Designing a nanobody against a transposase zinc finger

A tyrosine on one of the target's strands offers a binder both a broad aromatic face and a hydrogen-bonding hydroxyl. The target is the zinc finger of transposase IS204/IS1001/IS1096/IS1165 from Clostridia, and the binder is a 113-residue nanobody. All structures and outcomes here are computer predictions, not measurements.

Target sequence: MQINNNFIKKLLDLQDLDIIYFNVNNGIFNIFATSSNKQVYCPRCGHITNKVHDRRYQDYEHLPIWNLKTIISLEIKRYKCSCNPEHPFTETFNFIRKHQRRTIAYEKYIFTLAHKNTIQNVADIIGISHGACQRIYNFYAKDKLESLEPEPLTLLGIDDIANVKVIITIQ

Starting nanobody: EVQLVESGGGVVQPGGSLRLSCVASRITISNSDMAWYRQTPGNQRDWLATIYPPNVTKYADSVKGRFTVSRDNAKNTVYLQMNSLRPEDTALYYCRDQRGQYWGQGTLVTVSS

Predicted starting complex, target first:
């Protein structure tokens, strides 16, 4: 069986992603990818544009594959729209958070580990700083609480004080 | 420091062909994402084509089928073969190391009718 781009794409199962190429170098699984979308909606006017202004690359650490540190090197396009041609805008991806260094899937894995481990133990396991681990935990703990605080019509049986402070303070 | 030197620009008639060259130093192009851009007066640089390892290519719609990017790893050189040239292809053409964000100084192509 040959490992090819289609195999890697299926393995990652990330939305709207095309694999350009991949390698294993110095024990790191490097995956070079781009958006499969050839056009985007302009965030200012809502019209579609396919005019690429430029391209840049950002690395995101993903869940390990076969125990290899896995890096997605993402080609990120900026687009021009006729409504404001002097101010290009950056495409977005649903599997990463802006200004982060890890995929959402990896951040969620880190958050899951923290349910049964101290923040320091998780940081040691993952190989990141305590501060980075704490920030990831805090983001998803707050996000989880906001998603669990239903509108008043759906709060029957849920205690308003349930788990907000406990989740944040359990180490 | 990385240097990229474009050459092969010149004046050509509509329908003609040119091959641009980009000689790289201080990087190994076989492992690099190398791209071609062009710029017309008063406008920003527009992406044309990229060649990725090992030889994956992608093109802007405006040049697909007419332009071909290739490389010669032994010469550490990237090429842009431009066929069926049109007056609107008149521009300053740049080579770029995409990941390193290095630019060449450009080579001028003029398609005059």
């Amino acid at each position: 069986m040959q490992i090819n781009n289609n195999f890697i794409k299926k393995l990652l199962d990330l939305q709207d992603l095309d694999i350009i190429y991949f390698n294993v170098n110095n024990g790191i699984f490097n995956i070079f990818a781009t958006s499969s979308n050839k056009q985007v909606y302009c965030p200012r006017c809502g019209h579609i544009t396919n005019k690429v202004h430029d391209r840049r690359y950002q690395d995101y650490e993903h869940l390990p594959i076969w125990n290899l540190k896995t890096i997605i090197s993402l080609e990120i396009k900026r687009y021009k729209c006729s409504c404001n041609p002097e101010h290009p805008f950056t495409e977005t991806f649903n599997f990463i958070r802006k200004h982060q260094r890890r995929t959402i899937a990896y951040e969620k894995y880190i958050f899951t580990l923290a349910h049964k481990n101290t923040i320091q133990n998780v940081a040691d396991i993952i190989g990141i700083s305590h501060g980075a681990c704490q920030r990831i935990y805090n983001f998803y703990a707050k996000d989880k609480l906001e998603s669990l605080e239903p509108e008043p019509l759906t709060l029957l049986g849920i205690d308003d004080i349930a788990n907000v402070k406990v989740i944040i303070t359990i180490q | 420091e990385v240097q990229l030197v474009e050459s092969g620009g010149g004046v050509v008639q509509p329908g003609g062909s040119l091959r641009l060259s980009c000689v790289a130093s201080r990087i190994t192009i076989s492992n690099s994402d190398m791209a071609w851009y062009r710029q017309t007066p008063g406008n920003q640089r527009d992406w044309l084509a990229t060649i990725y390892p090992p030889n994956v290519t992608k093109y802007a719609d405006s040049v697909k089928g007419r332009f071909t990017v290739s490389r010669d790893n032994a010469k550490n050189t990237v090429y842009l073969q431009m066929n069926s040239l049109r007056p609107e292809d008149t521009a300053l053409y740049y080579c770029r190391d995409q990941r390193g964000q290095y630019w060449g100084q450009g080579t001028l192509v003029t398609v005059s009718s």

Numbering runs sequentially along each chain, without an antibody scheme. That tyrosine, Tyr57, initially meets the binder's CDR3 loop, while CDR1 and CDR2 reach target Tyr21. Each step makes one or two swaps in the current lead, the best nanobody so far.

1. Problem: How does predicted affinity change with Y52L and R99L? Solution: It falls sharply. In CDR2, Tyr52 rests against target Ile20 and Tyr21 and hydrogen-bonds to Glu75. In CDR3, Arg99 lies against target Phe32 and Tyr57 and hydrogen-bonds to Ser73. Leucine side chains can form neither bond, but the variant has no reliable pose, and the two effects cannot be separated.

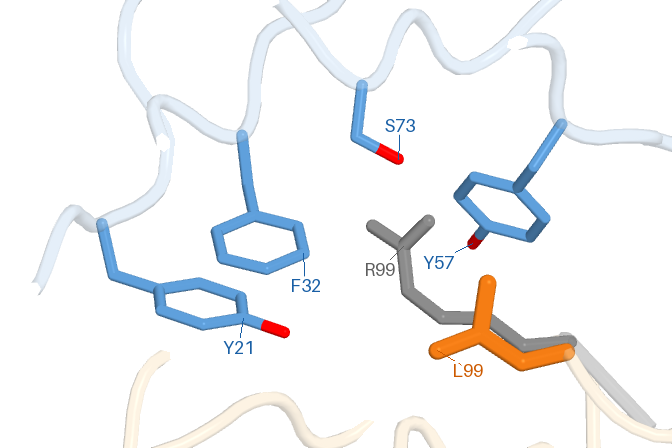
R99L is overlaid on the starting pose, with the old side chain gray, the new one orange, and target Tyr21, Phe32, Tyr57 and Ser73 blue. The close-ups each come from a single predicted structure, whose polar contacts are dashed; only those that persist from model to model count as bonds in the text.

2. Problem: Should R99Y be avoided? Solution: Yes, predicted binding drops steeply. A ring might seem suited to target Phe32 and Tyr57, yet no convincing complex forms. Arginine's flexible stem and charged tip may combine packing and hydrogen bonding in a way tyrosine cannot.

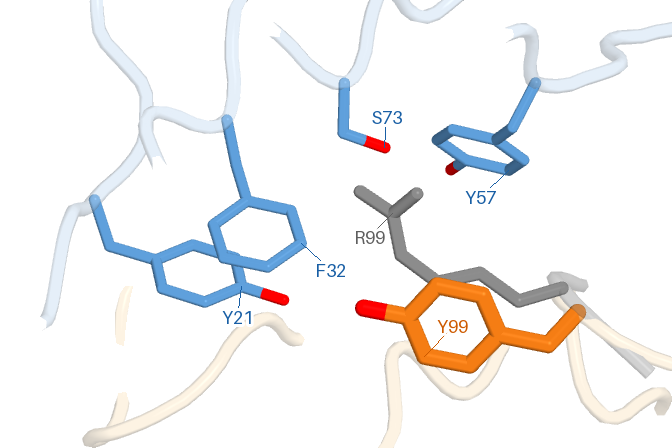
R99Y is overlaid on the starting pose beside target Tyr21, Phe32, Tyr57 and Ser73.

3. Problem: Does the variant with P53K and V56F lose affinity? Solution: Yes, it is predicted to. These CDR2 swaps replace a proline touching target Tyr21 and a valine touching target Ile20. Extra bulk or a looser loop could be responsible, but the pose is too uncertain to tell.

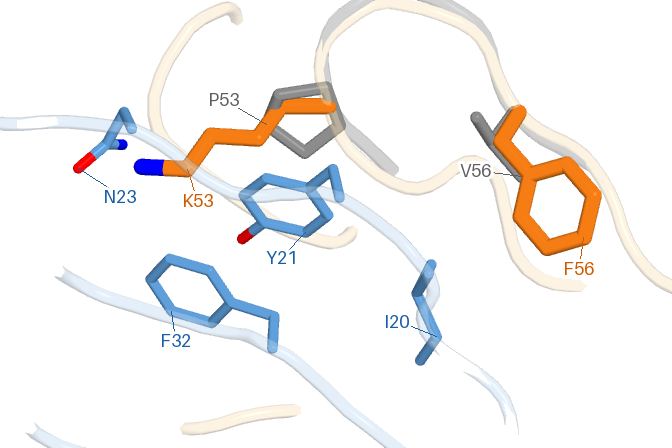
P53K and V56F are overlaid on the starting pose beside target Ile20, Tyr21, Asn23 and Phe32.

4. Problem: In which direction does binding move with Y52W and P53G? Solution: Far downward, in the prediction. Both original residues lean on target Tyr21. Tryptophan enlarges the ring and removes the hydroxyl, while glycine frees a backbone that proline restrains. Either might explain why the variant cannot be placed reliably.

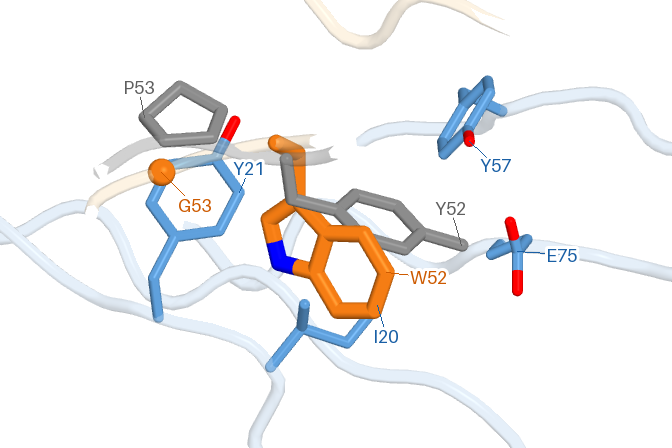
Y52W and P53G are overlaid on the starting pose beside target Ile20, Tyr21, Tyr57 and Glu75.

5. Problem: Is R99V worth synthesizing if the goal is tighter binding? Solution: No, it is expected to bind far worse. No dependable pose emerges. Valine is probably too short to cover target Phe32 and Tyr57, and its side chain cannot hydrogen-bond to Ser73. With step 2, this suggests that position 99 needs more than a hydrophobic surface.

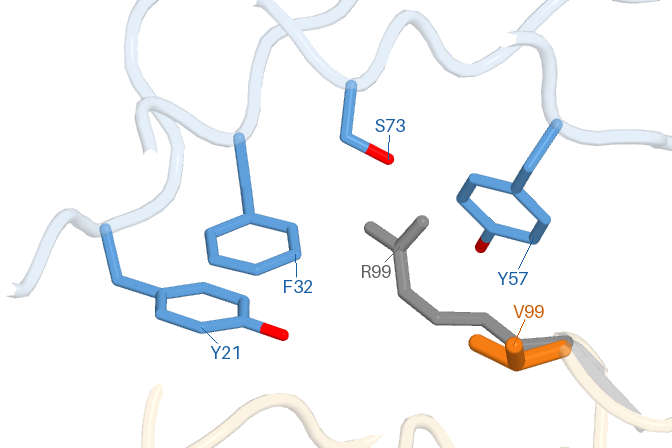
R99V is overlaid on the starting pose beside target Tyr21, Phe32, Tyr57 and Ser73.

6. Problem: What do D33N and Y52H do to affinity? Solution: They greatly reduce predicted affinity. Asp33 in CDR1 hydrogen-bonds to target Tyr21. Asparagine keeps its shape without the charge, while histidine offers target Ile20 and Tyr21 a smaller ring than tyrosine does. Without a trustworthy pose, the cause stays open.

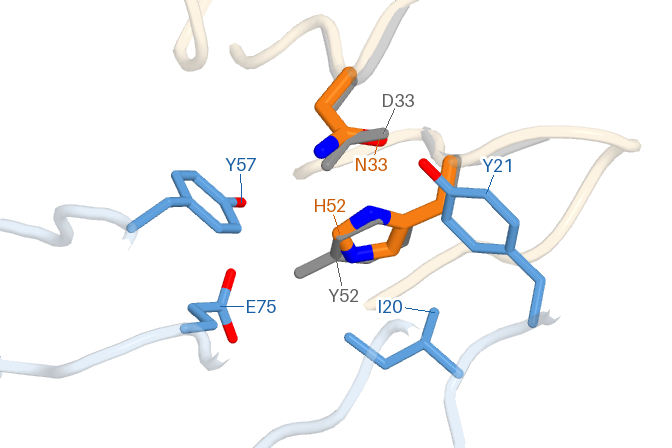
Y52H and D33N are overlaid on the starting pose beside target Ile20, Tyr21, Tyr57 and Glu75.

7. Problem: What change in predicted affinity results from D33W? Solution: It falls a long way. A small hydrogen-bond partner for target Tyr21 becomes the largest side chain available. Crowding is a plausible reason, though there is no settled pose to confirm it.

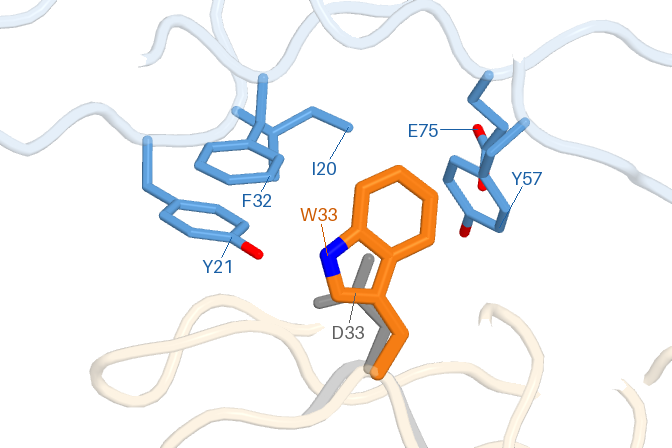
D33W is overlaid on the starting pose beside target Ile20, Tyr21, Phe32, Tyr57 and Glu75.

8. Problem: Should the pairing of D33S and Y52S be avoided? Solution: Yes, modelled binding drops. Serines remain polar but may fall short of target Tyr21 and Glu75, and the ring covering target Ile20 is gone. The binder's placement is again uncertain.

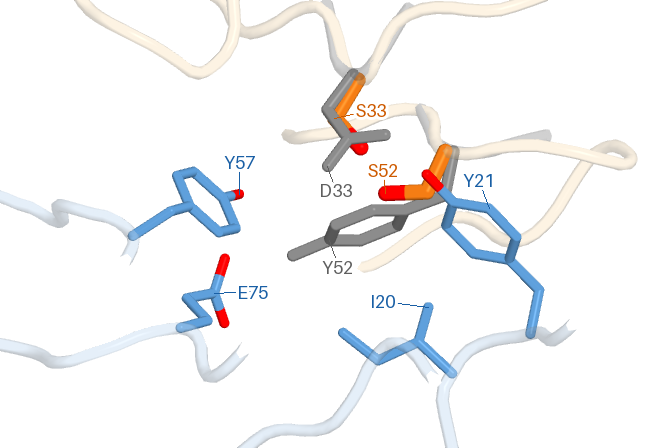
Y52S and D33S are overlaid on the starting pose beside target Ile20, Tyr21, Tyr57 and Glu75.

9. Problem: Does the variant with D33I and Q98M lose affinity? Solution: No, it makes a large predicted gain and becomes the current lead. Position 33 trades its hydrogen bond to target Tyr21 for packing against Phe32 and Tyr57. In CDR3, where Gln98 touches only target Tyr57, Met98 also lies along target Arg55 and forms a backbone-to-backbone hydrogen bond with Tyr57. The pose shifts too: binder Tyr52 leaves Tyr21 for Phe32 and hydrogen-bonds to Tyr57, while framework Gln44 moves from target His53 to the backbone of Val52. Nonpolar side chains seem to suit this aromatic patch, although neither swap can be credited alone.

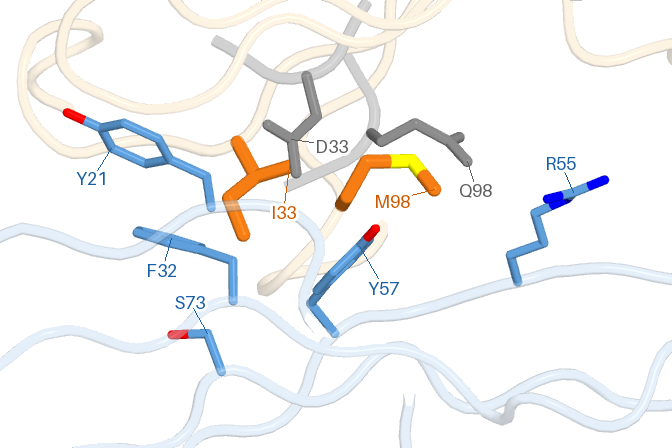
Q98M and D33I are shown with target Tyr21, Phe32, Arg55, Tyr57 and Ser73.

10. Problem: Which way does binding move with Y52F and P53V? Solution: Downward, as computed binding deteriorates. Phe52 keeps the packing against target Ile20, Phe32 and Tyr57 but loses the hydrogen bond to Tyr57. Pro53 sits against target Phe32 in the current lead, whereas Val53 only grazes Tyr21, Asn23 and Phe32. Losing proline's fit or stiffness may matter, but this step cannot isolate it.

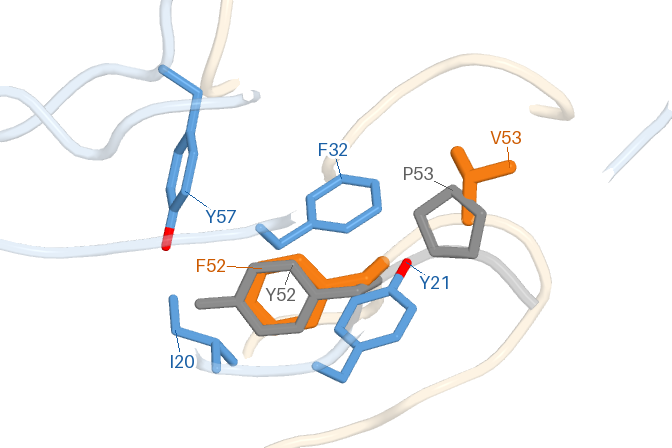
Y52F and P53V are shown with target Ile20, Tyr21, Phe32 and Tyr57.

11. Problem: Is G100T worth making for tighter binding? Solution: Probably not, since predicted binding looks about the same. Neither glycine nor threonine makes lasting contact with the target from this CDR3 position, and the swap is not kept.

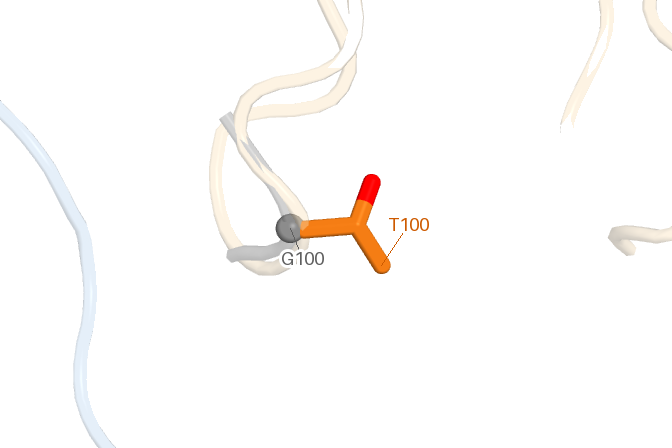
G100T is shown with no target residue near enough to draw.

12. Problem: Put simply, what does M98L do to affinity? Solution: It lowers predicted affinity severely. Leu98 retains the backbone hydrogen bond and the packing with target Tyr57, but loses the contact with Arg55. Methionine's longer, unbranched chain apparently spans both residues where the similarly hydrophobic leucine cannot, and Met98 stays.

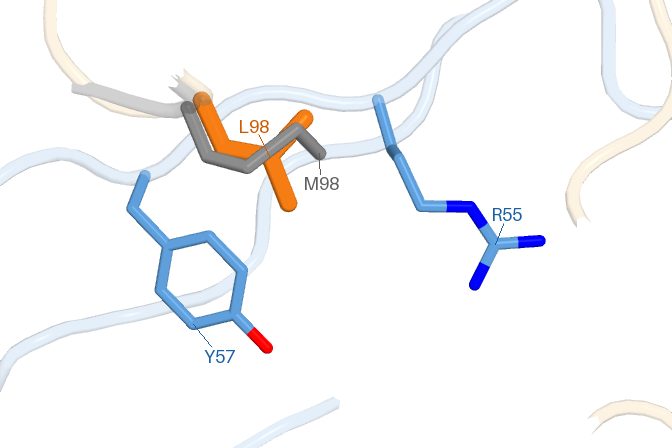
M98L is shown with target Arg55 and Tyr57.

13. Problem: How does predicted affinity respond to Y52F alone? Solution: It rises, giving a new current lead. Phe52 gives up the hydrogen bond to target Tyr57, keeps its packing against Ile20, Phe32 and Tyr57, and adds Tyr21. Elsewhere, binder Gln101 loses contact with target Arg56. The ring may settle better among these neighbours without its hydroxyl. The result also points to P53V as the liability in step 10.

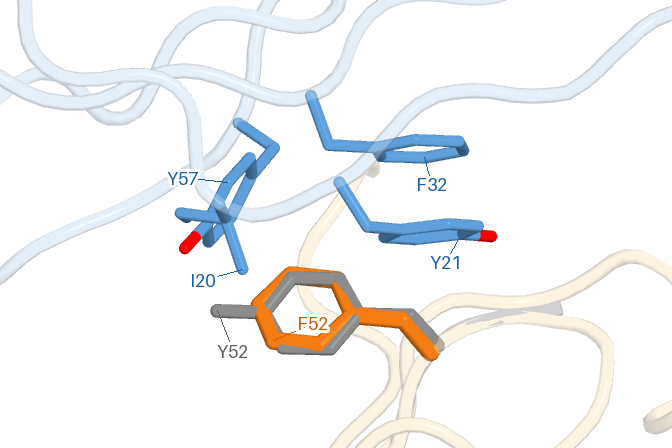
Y52F is shown with target Ile20, Tyr21, Phe32 and Tyr57.

14. Problem: Should N55D with Q101G be avoided? Solution: Not necessarily, as the pair is roughly neutral for predicted binding. Position 55 in CDR2 and position 101 in CDR3 have no persistent target contact before or after. The current lead stands.

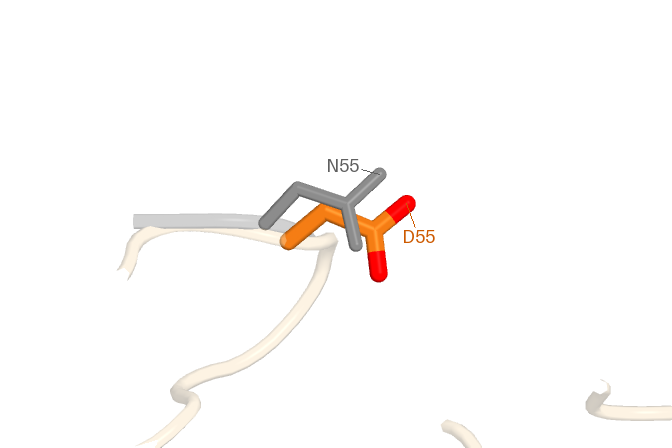
N55D is shown with no target residue near enough to draw.

15. Problem: Does the variant with I29V and P54D lose affinity? Solution: No, it gains predicted affinity, and both swaps enter the current lead. In CDR2, Asp54 preserves proline's contact with target Tyr21 and adds a hydrogen bond to Asn23, whose amide suits a carboxylate partner. Binder Lys58 also comes to rest on target Ile20. Position 29 in CDR1 makes no steady contact either way, so P54D is the likelier contributor, though it is not tested alone.

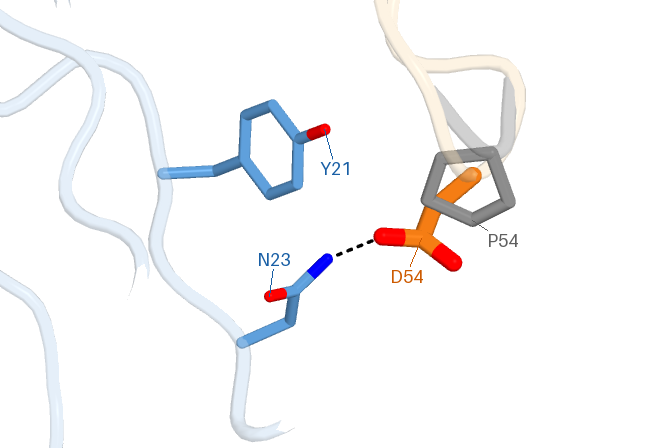
P54D is shown with target Tyr21 and Asn23.

16. Problem: In which direction do D54I and R96G take binding? Solution: Steeply downward in the prediction, so neither is kept. Isoleucine cannot supply the hydrogen bond to target Asn23, and glycine removes the CDR3 arginine that bonds to the backbone of target Arg55. No credible pose remains, and either loss could be responsible.

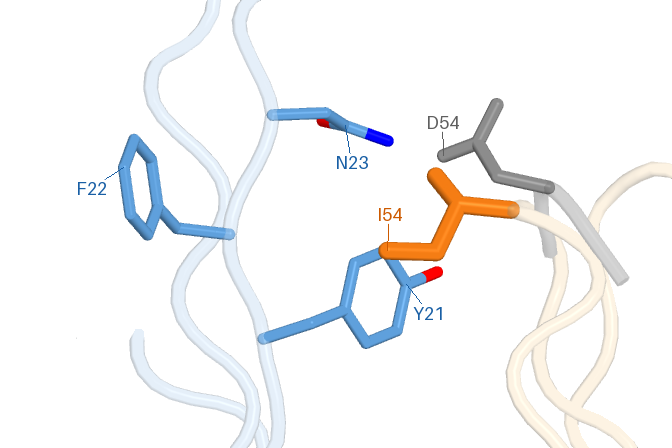
D54I is overlaid on the current lead's pose beside target Tyr21, Phe22 and Asn23.

The best design overall comes from step 15. It carries I29V, D33I, Y52F, P54D and Q98M, has a confidently modelled interface, and is predicted to bind far better than the start.

Final nanobody: EVQLVESGGGVVQPGGSLRLSCVASRITVSNSIMAWYRQTPGNQRDWLATIFPDNVTKYADSVKGRFTVSRDNAKNTVYLQMNSLRPEDTALYYCRDMRGQYWGQGTLVTVSS

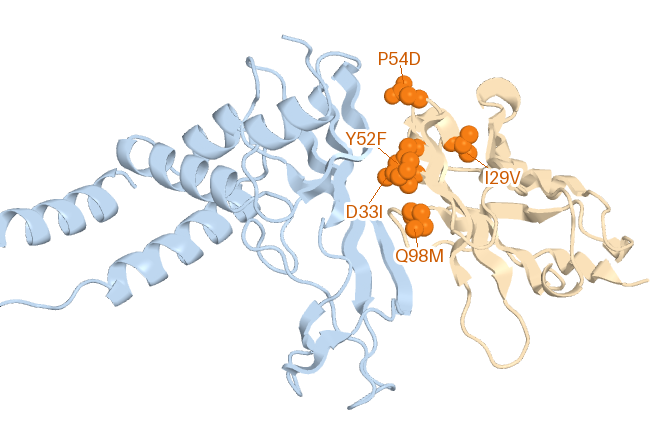
The final complex has the target in pale blue and the binder in pale orange, with side chains that differ from the start as orange spheres.

The predictions favor nonpolar cover for the target's Ile20, Tyr21, Phe32 and Tyr57. The binder supplies it with phenylalanine at 52, isoleucine at 33, and the compact Pro53 and Val56. At 98 they favor methionine, which reaches target Arg55 while pairing its backbone with Tyr57.

Around that core, the favored design keeps polar partners. Binder Arg99 packs against target Tyr57, hydrogen-bonds to Ser73 and forms a salt bridge with Asp59. Binder Asp54 bonds to target Asn23, Arg96 to the backbone of target Arg55, and Lys58 pairs with target Glu75, despite lying near the like-charged Arg55. From the framework, Trp47 rests on target Arg55, and Gln44 bonds to target Val52, His53 and Lys80.

The predictions argue against tyrosine or valine at 99, leucine at 98 and tryptophan at 33. Replacing Pro53 or Arg96 also looks risky, though that evidence comes only from paired swaps. The swaps tried at 55, 100 and 101, which lack steady contact with the target, make little predicted difference.